# Mutations in a nanobody designed against a DUF2508 protein

The target was a DUF2508 domain-containing protein from Bacillales.

Target sequence: MFSKRNKLKKEYDARFIRLLEETRSDWHTAQALESHLDDYNLDAIAKRKSLESIHFYLYKEAKRRQVVYKPN

Starting nanobody, numbered sequentially along the chain: QVQLVESGGGLVQPGGSLRLSCAASGFLVRDNKMTWVRQAPGKGPEWIATIISSGDSDYDDSTKGRFTISRDNAKNTLYLQMTSLKPEDTALYYCAKAVSPPYYDDEENYKYRGPGTQVTVSS

Modelled complex:
Amino acid sequence: MFSKRNKLKKEYDARFIRLLEETRSDWHTAQALESHLDDYNLDAIAKRKSLESIHFYLYKEAKRRQVVYKPN
Amino acid sequence: QVQLVESGGGLVQPGGSLRLSCAASGFLVRDNKMTWVRQAPGKGPEWIATIISSGDSDYDDSTKGRFTISRDNAKNTLYLQMTSLKPEDTALYYCAKAVSPPYYDDEENYKYRGPGTQVTVSS
């Protein structure tokens, strides 16, 4: 019983960490593209803002669930 | 040219309230992640709160419920409303234009910051 609960929590946390890492990577990519453009690009800004909001939400959710996450 | 100037600090009694302001120029507060940080003498910087471009926010547990981060995009100004102040809140408070989430790199997130405003809570 207890080992199954611990295994499920570890699997859930690992999945959550992968989602955090993926959304962080997507956000940083959008940020880099935005900074690379010569002109003010509203689509690039909107994309970066959206990915920032998604990652920030997940970061707060990870804190609430006490998921240990320290990206490299 | 990025510039941040904090104001509103001062001497206040325990249990008191203050509102700090951070006037920004050279960029739009509404388009950026903005952060309040404090530093007491002999200590490293302590993250307080962050507001992102959508208006969503997060707080350190020690100040949650007592401090509120907000902004006025028309005035390009960030605010920190502080209530129920304690002597341990005594510090230099500064705002920053954060370049990455606070949980990743403290020094890089504070590169674009103001000189700070002193808050002193006497017991």

All structures and changes in binding were computed predictions, not laboratory measurements.

## Trial 1: Ser53 to Ile and Ser57 to Gly

Mutating Ser53 to Ile and Ser57 to Gly in the nanobody's CDR2 was predicted to be harmful. Ser53 had rested against target Lys49 and hydrogen-bonded to target Glu52, while the backbone of Ser57 bonded to target Lys60. The variant could not be placed reliably, perhaps because isoleucine lacks a hydroxyl or glycine loosened the loop. The starting design remained the parent, the best so far and the basis for further mutations.

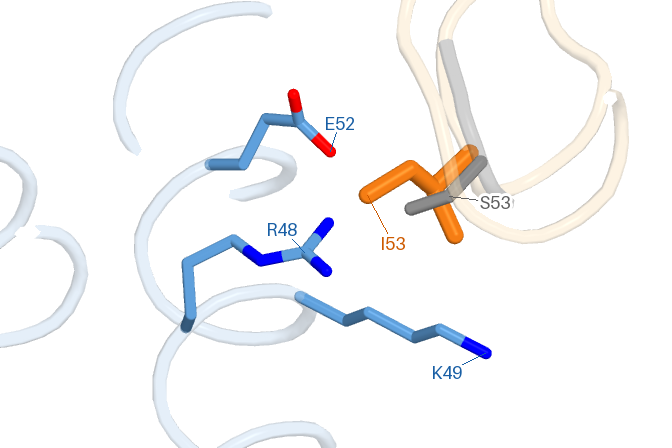
Ser53 to Ile, overlaid on the parent's pose, with the old side chain gray, the new one orange and target Arg48, Lys49 and Glu52 blue. Only one of the repeated predictions is pictured each time, with dashes for its possible hydrogen bonds; the text follows the consensus of the predictions, so the two can differ.

## Trial 2: Ser57 to Ile and Ala98 to Asp

Predicted binding was stronger with Ser57 to Ile in CDR2 and Ala98 to Asp in CDR3, and this variant became the parent. Position 57 kept its backbone bond to target Lys60. Ala98 had made no consistent contact, whereas aspartate, a good acceptor, hydrogen-bonded to target Gln31. The backbone of binder Tyr59 also bonded to target Lys63. The added bonds plausibly helped, but neither mutation was isolated.

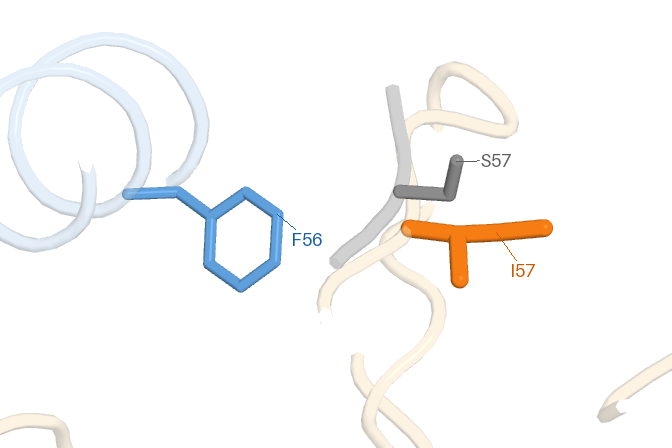
Ser57 to Ile, shown with target Phe56.

## Trial 3: Asp31 to Pro and Asp98 to Asn

Asp31 to Pro in CDR1, paired with Asp98 to Asn, was predicted to be very harmful. Asp31 had formed a salt bridge with target Lys49 and a backbone hydrogen bond with target Arg48. Proline removes that charge and constrains the backbone, while asparagine neutralizes the partner of target Gln31. Either could explain why no dependable pose emerged.

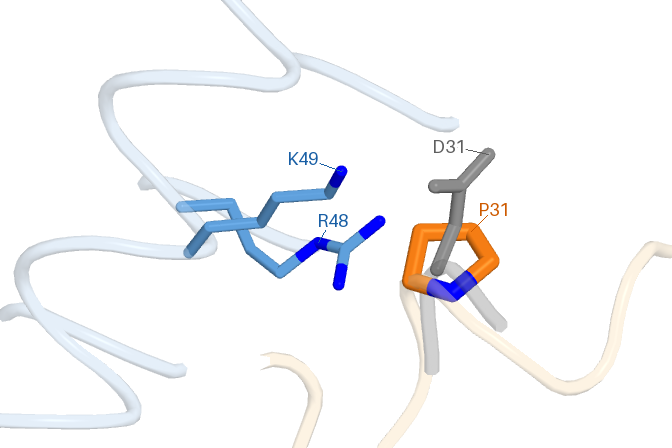
Asp31 to Pro, overlaid on the parent's pose beside target Arg48 and Lys49.

## Trial 4: Asp31 to Leu and Ile52 to Leu

With Asp31 to Leu and, in CDR2, Ile52 to Leu, predicted binding was much weaker. Ile52 had fitted against the target's Glu52, Ser53 and Phe56. The variant's placement was uncertain, so altered branching there and the missing charge at position 31 were only possible causes.

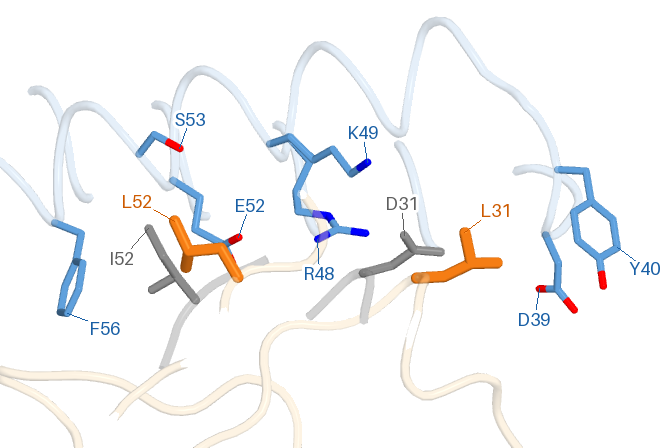
Ile52 to Leu and Asp31 to Leu, with target Arg48, Lys49, Glu52, Ser53 and Phe56.

## Trial 5: Asp98 to Leu and Pro101 to Ser

The CDR3 mutations Asp98 to Leu and Pro101 to Ser were predicted to be very harmful. Leucine cannot hydrogen-bond to target Gln31 as aspartate had, and serine lacks the rigid ring that had lain against target Tyr59. No trustworthy complex was obtained, and the two effects could not be separated.

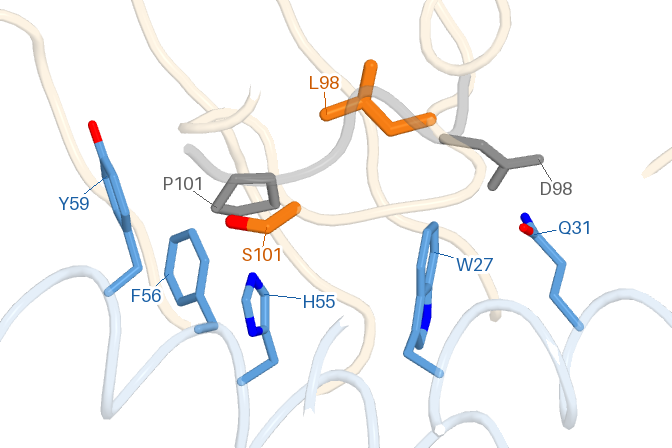
Pro101 to Ser and Asp98 to Leu, overlaid on the parent's pose near target Trp27, Gln31 and Tyr59.

## Trial 6: Asp98 to Ile

Asp98 to Ile alone made predicted binding much weaker. The nanobody no longer had a well-defined position on the target. A bulky nonpolar group was probably a poor neighbor for the amide of target Gln31, which aspartate had engaged.

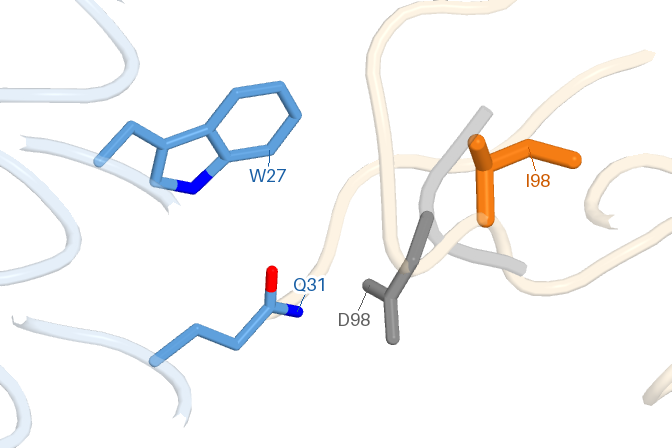
Asp98 to Ile beside target Trp27 and Gln31.

## Trial 7: Asp58 to Asn

In CDR2, Asp58 to Asn was predicted to be harmful. Asparagine still lay against the target's Phe56 and Lys60, but the salt bridge to target Lys63 became a hydrogen bond, and some CDR3 contacts rearranged. Since the two side chains are nearly alike in shape, the result pointed to the value of the negative charge.

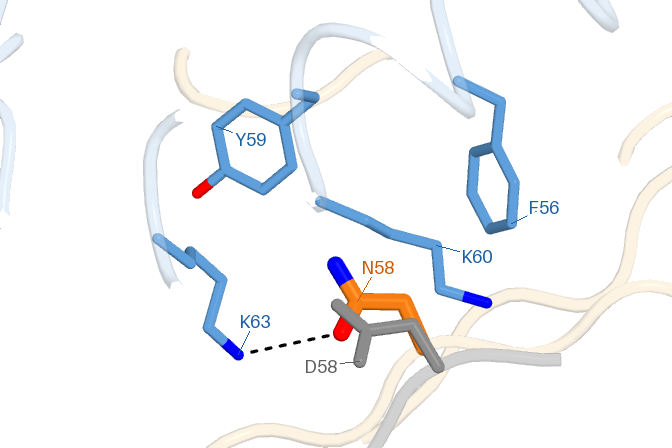
Asp58 to Asn among target Phe56, Tyr59, Lys60 and Lys63.

## Trial 8: Lys33 to Ala and Asp98 to Ser

Combining Lys33 to Ala in CDR1 with Asp98 to Ser was predicted to be harmless but no improvement, so the parent was kept. Lys33 had contacted the target's Trp27 and Glu52, and alanine only grazed the latter. Ser98 scarcely reached target Gln31, although binder Val99 now met it. The hydrogen bond from position 98 therefore seemed dispensable in this combination.

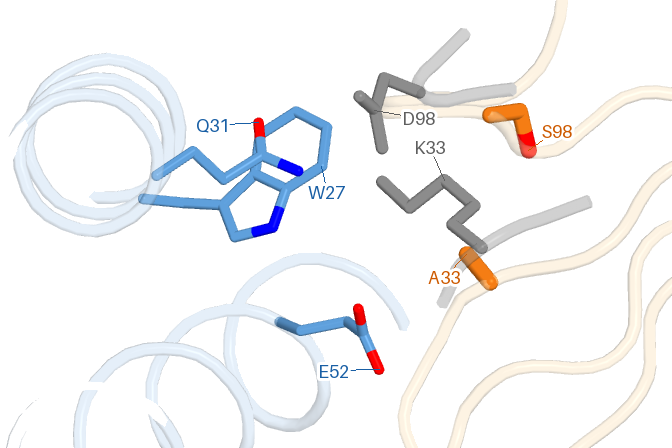
Lys33 to Ala and Asp98 to Ser, with target Trp27, Gln31 and Glu52.

## Trial 9: Lys33 to Leu and Pro102 to Asp

Lys33 to Leu, together with Pro102 to Asp in CDR3, was predicted to be helpful, and both passed into the new parent. Leucine offered a nonpolar surface to the target's Trp27 and Glu52 and added a backbone hydrogen bond to the latter. Pro102 had lacked a stable partner, whereas Asp102 formed a salt bridge with target Arg24, hydrogen-bonded to target His55 and touched target Tyr59. Framework Asp61 also paired with target Lys63. This trial alone could not apportion the gain.

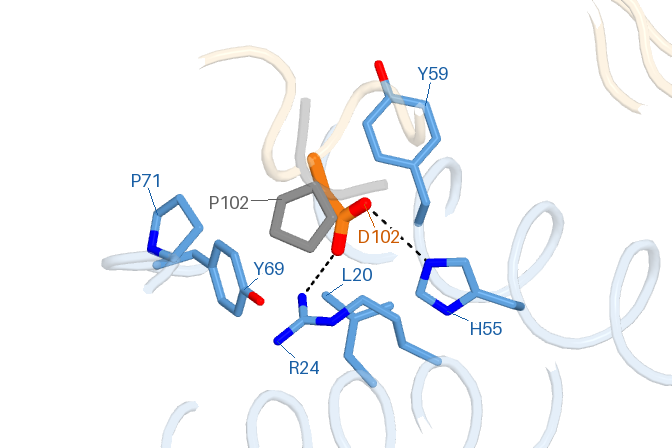
Pro102 to Asp near target Arg24, His55, Tyr59 and Tyr69.

## Trial 10: Leu33 to Ile and Asp56 to Val

Predicted binding was essentially unchanged by Leu33 to Ile with Asp56 to Val in CDR2, and the parent stood. Ile33 lost contact with target Trp27, and Val56 stayed against target Phe56 without aspartate's salt bridge to target Lys60. The nanobody shifted, and new CDR2 hydrogen bonds to the target's Arg48 and Ser53 may have compensated.

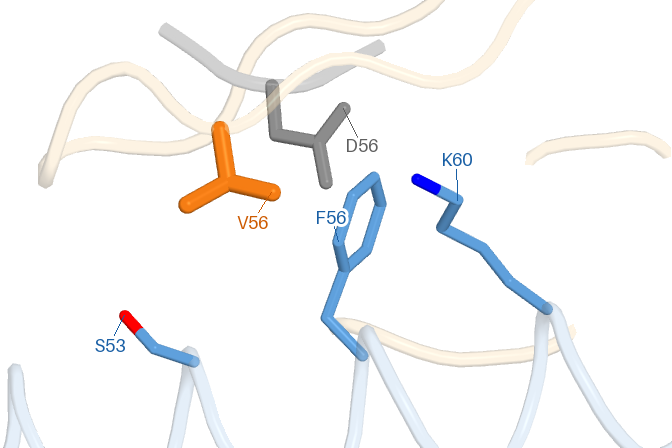
Asp56 to Val beside target Ser53, Phe56 and Lys60.

## Trial 11: Asp58 to Tyr

Asp58 to Tyr was predicted to be very harmful. Tyrosine still touched the target's Phe56 and Lys60, but gave up the salt bridge to target Lys63 and a hydrogen bond to target Tyr59. Nearby binder Asp56 lost its own salt bridge. Added bulk on top of lost charge may explain why this cost more than asparagine had.

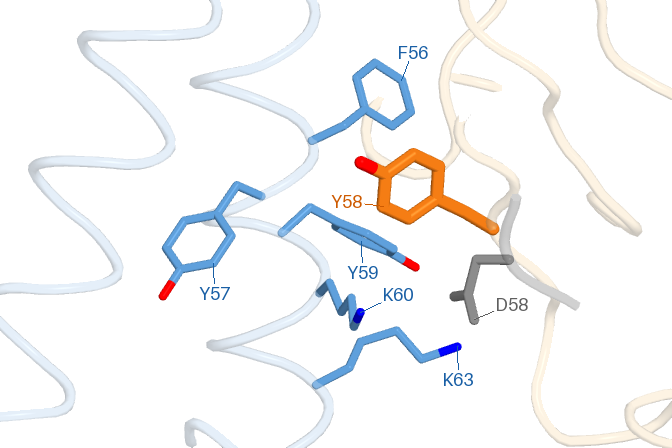
Asp58 to Tyr among target Phe56, Tyr59, Lys60 and Lys63.

## Trial 12: Asp98 to Leu and Asp102 to Pro

Changing Asp98 to Leu and Asp102 to Pro left predicted binding much weaker. The pose moved, and neither new residue held a lasting contact, whereas the aspartates had bonded to the target's Gln31, Arg24 and His55. The earlier result with Ile98 made Leu98 the likelier cause.

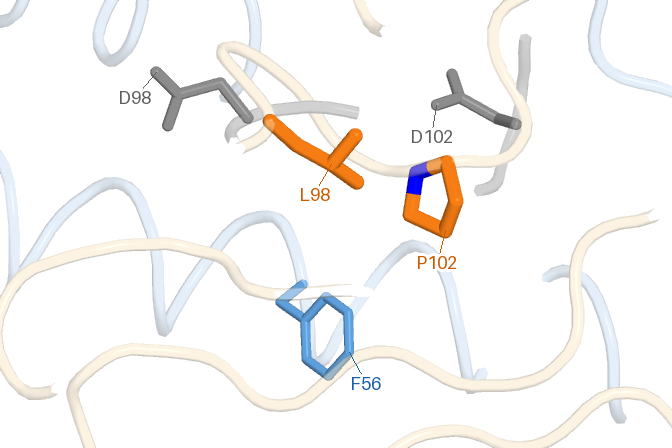
Asp102 to Pro and Asp98 to Leu, with the parent overlaid on the new pose and target Phe56 drawn.

## Trial 13: Pro101 to Trp

Pro101 to Trp weakened predicted binding. Tryptophan kept proline's contacts with the target's Phe56 and Tyr59 and extended to its Trp27 and His55. However, binder Leu33 and Asp58 lost their hydrogen bonds to target Glu52 and Tyr59, respectively. The larger ring apparently gained local contact at the expense of the fit elsewhere.

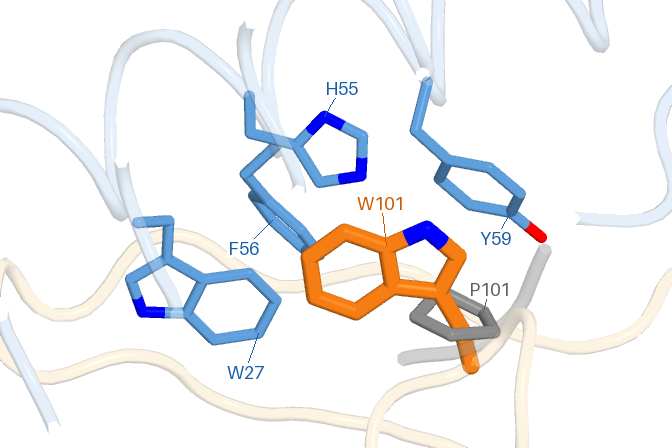
Pro101 to Trp among target Trp27, His55, Phe56 and Tyr59.

## Trial 14: Asp58 to Tyr and Asp102 to Leu

The pairing of Asp58 to Tyr with Asp102 to Leu was predicted to be very harmful. Both aspartates' salt bridges disappeared, and Leu102 settled against the target's Leu20, Tyr59 and Tyr69. Tyr58 had been very costly by itself, so these nonpolar contacts evidently did not rescue it, and leucine's own effect remained unclear.

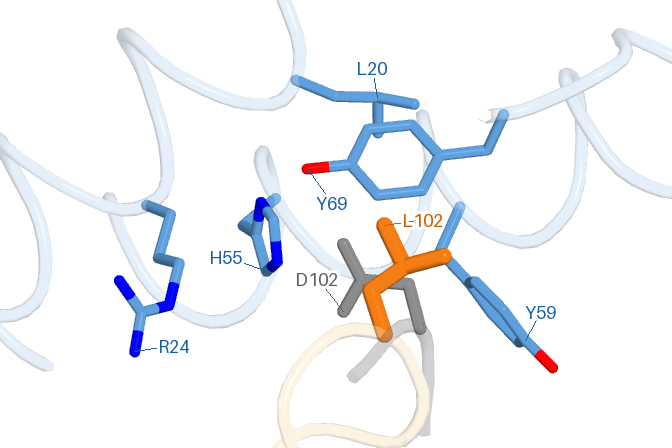
Asp102 to Leu near target Leu20, Arg24, His55, Tyr59 and Tyr69.

## Trial 15: Leu33 to Ala and Ile57 to Thr

Predicted binding was weaker after Leu33 to Ala and Ile57 to Thr. Both positions kept their partners and backbone bonds, so their own contacts did not explain the result. Elsewhere, binder Asp58 parted from target Tyr59 and binder Asp61 from target Lys63, suggesting an indirect effect.

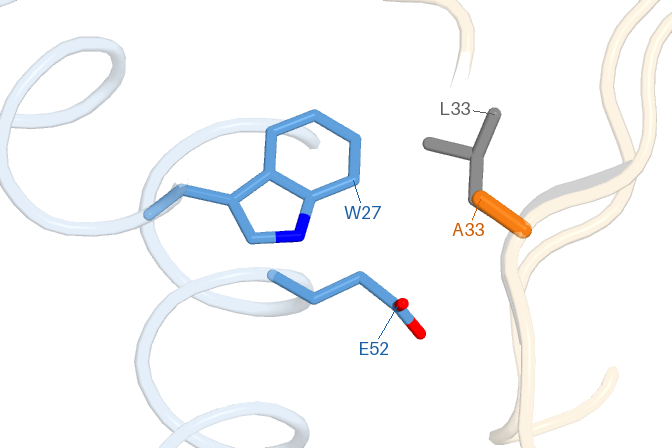
Leu33 to Ala beside target Trp27 and Glu52.

## Trial 16: Ser53 to Glu and Asp102 to Tyr

Ser53 to Glu with Asp102 to Tyr was predicted to be very harmful. In an altered pose, binder position 53 left the target's Lys49 and Glu52 for its Phe56 and Lys60, possibly repelled by the like charge of Glu52. Tyr102 traded polar bonds for contact with the target's Leu20, Tyr59, Ala62 and Val67, and binder Asp98 lost its bond to target Gln31. Either mutation could have driven the movement.

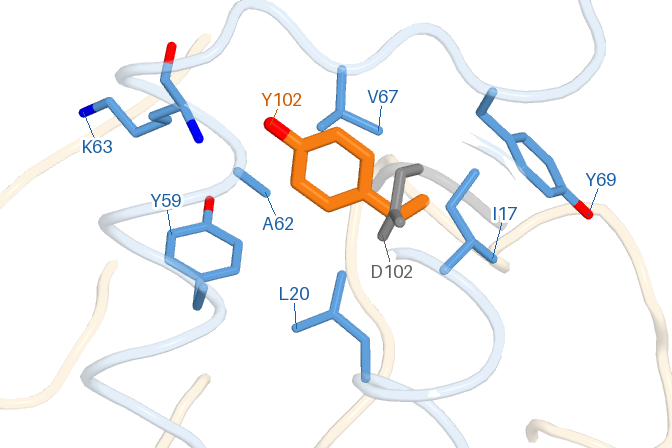
Asp102 to Tyr, with the parent overlaid on the new pose near target Leu20, Tyr59, Ala62 and Val67.

## Trial 17: Asp31 to Trp and Thr50 to Val

Asp31 to Trp, with Thr50 to Val in CDR2, gave much weaker predicted binding. Tryptophan reached the target's Tyr40 and Ile45 but forfeited the salt bridge to its Lys49. Valine touched target Phe56 as threonine had, while binder Ile57 lost its backbone bond to target Lys60. The missing charge was a plausible cause, though position 31 was never mutated alone.

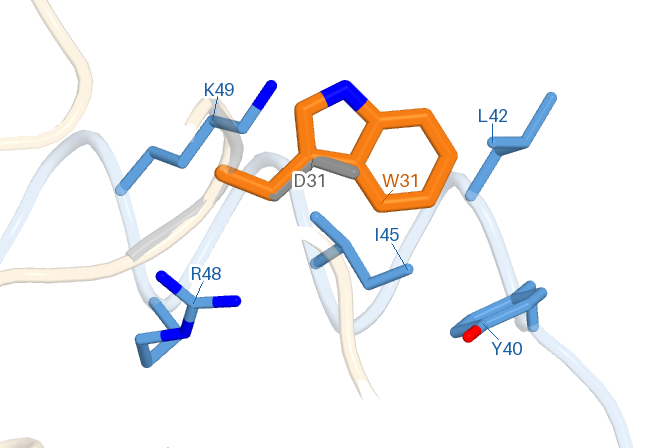
Asp31 to Trp near target Tyr40, Ile45, Arg48 and Lys49.

## Trial 18: Asp102 to Pro

On its own, Asp102 to Pro was predicted to be helpful, and the variant became the parent. The restored proline exchanged bonds to the target's Arg24 and His55 for a seat against its Tyr59 and Tyr69, while binder Asn109 hydrogen-bonded to target Arg24. A compact ring that stiffens the loop may have been worth more than the salt bridge. The result also assigned the gain in trial 9 to Leu33 and the loss in trial 12 to Leu98.

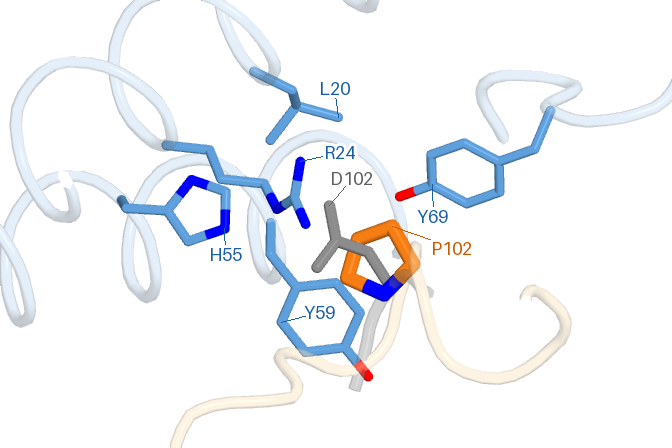
Asp102 to Pro near target Arg24, His55, Tyr59 and Tyr69.

## Trial 19: Leu33 to Phe and Pro102 to Phe

Mutating Leu33 to Phe and Pro102 to Phe was predicted to be harmful. Phe33 additionally reached target Phe56, and Phe102 met the target's Ile17, Leu20 and Tyr69. Yet binder positions 33, 53 and 57 all lost their backbone hydrogen bonds to the target, suggesting that one or both rings hindered a close approach.

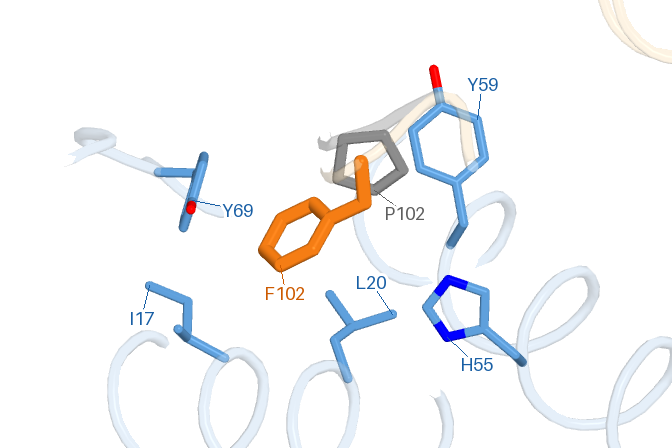
Pro102 to Phe near target Ile17, Leu20, Tyr59 and Tyr69.

## The final design: Lys33 to Leu, Ser57 to Ile and Ala98 to Asp

The variant from trial 18 was the best overall, with a confidently modelled interface and much stronger predicted binding than the starting nanobody.

Final sequence: QVQLVESGGGLVQPGGSLRLSCAASGFLVRDNLMTWVRQAPGKGPEWIATIISSGDIDYDDSTKGRFTISRDNAKNTLYLQMTSLKPEDTALYYCAKDVSPPYYDDEENYKYRGPGTQVTVSS

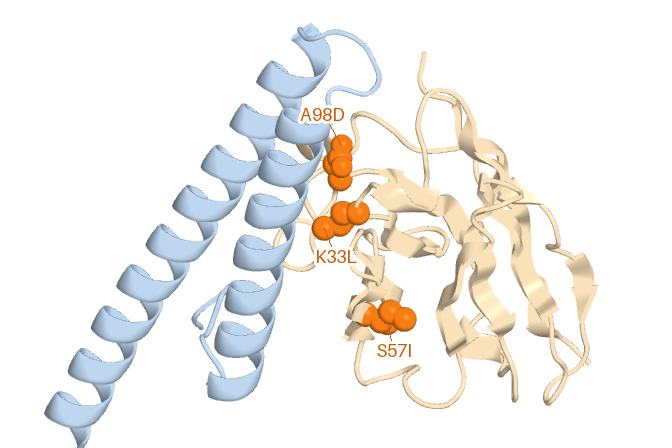
The final complex, with the target pale blue, the nanobody pale orange and side chains that differ from the start as orange spheres.

The predictions favored acidic binder residues opposite the target's lysines: Asp31 at Lys49, and Asp58 and Asp61 at Lys63. The evidence was clearest for Asp58, whereas Asp56 was replaceable in one combination. The target's aromatic residues were best met by side chains of moderate size, with binder Leu33 on target Trp27, binder Thr50 and Ile52 on target Phe56, and binder Pro101 and Pro102 on target Tyr59. Small polar residues suited binder position 53, facing target Glu52, and position 98, facing target Gln31. Binder Ile57 made its contact through the backbone.

The predictions disfavored removing the charge at binder position 58, a bulky nonpolar residue at 98 and tryptophan at 101. Less certainly, because the mutations came in pairs, they disfavored replacing binder Asp31 or Ser53 and placing aromatic rings at 33 or 102. Overall, they favored compact side chains that preserved the backbone hydrogen bonds to the target's Glu52 and Lys60 over larger ones that merely touched more of its surface.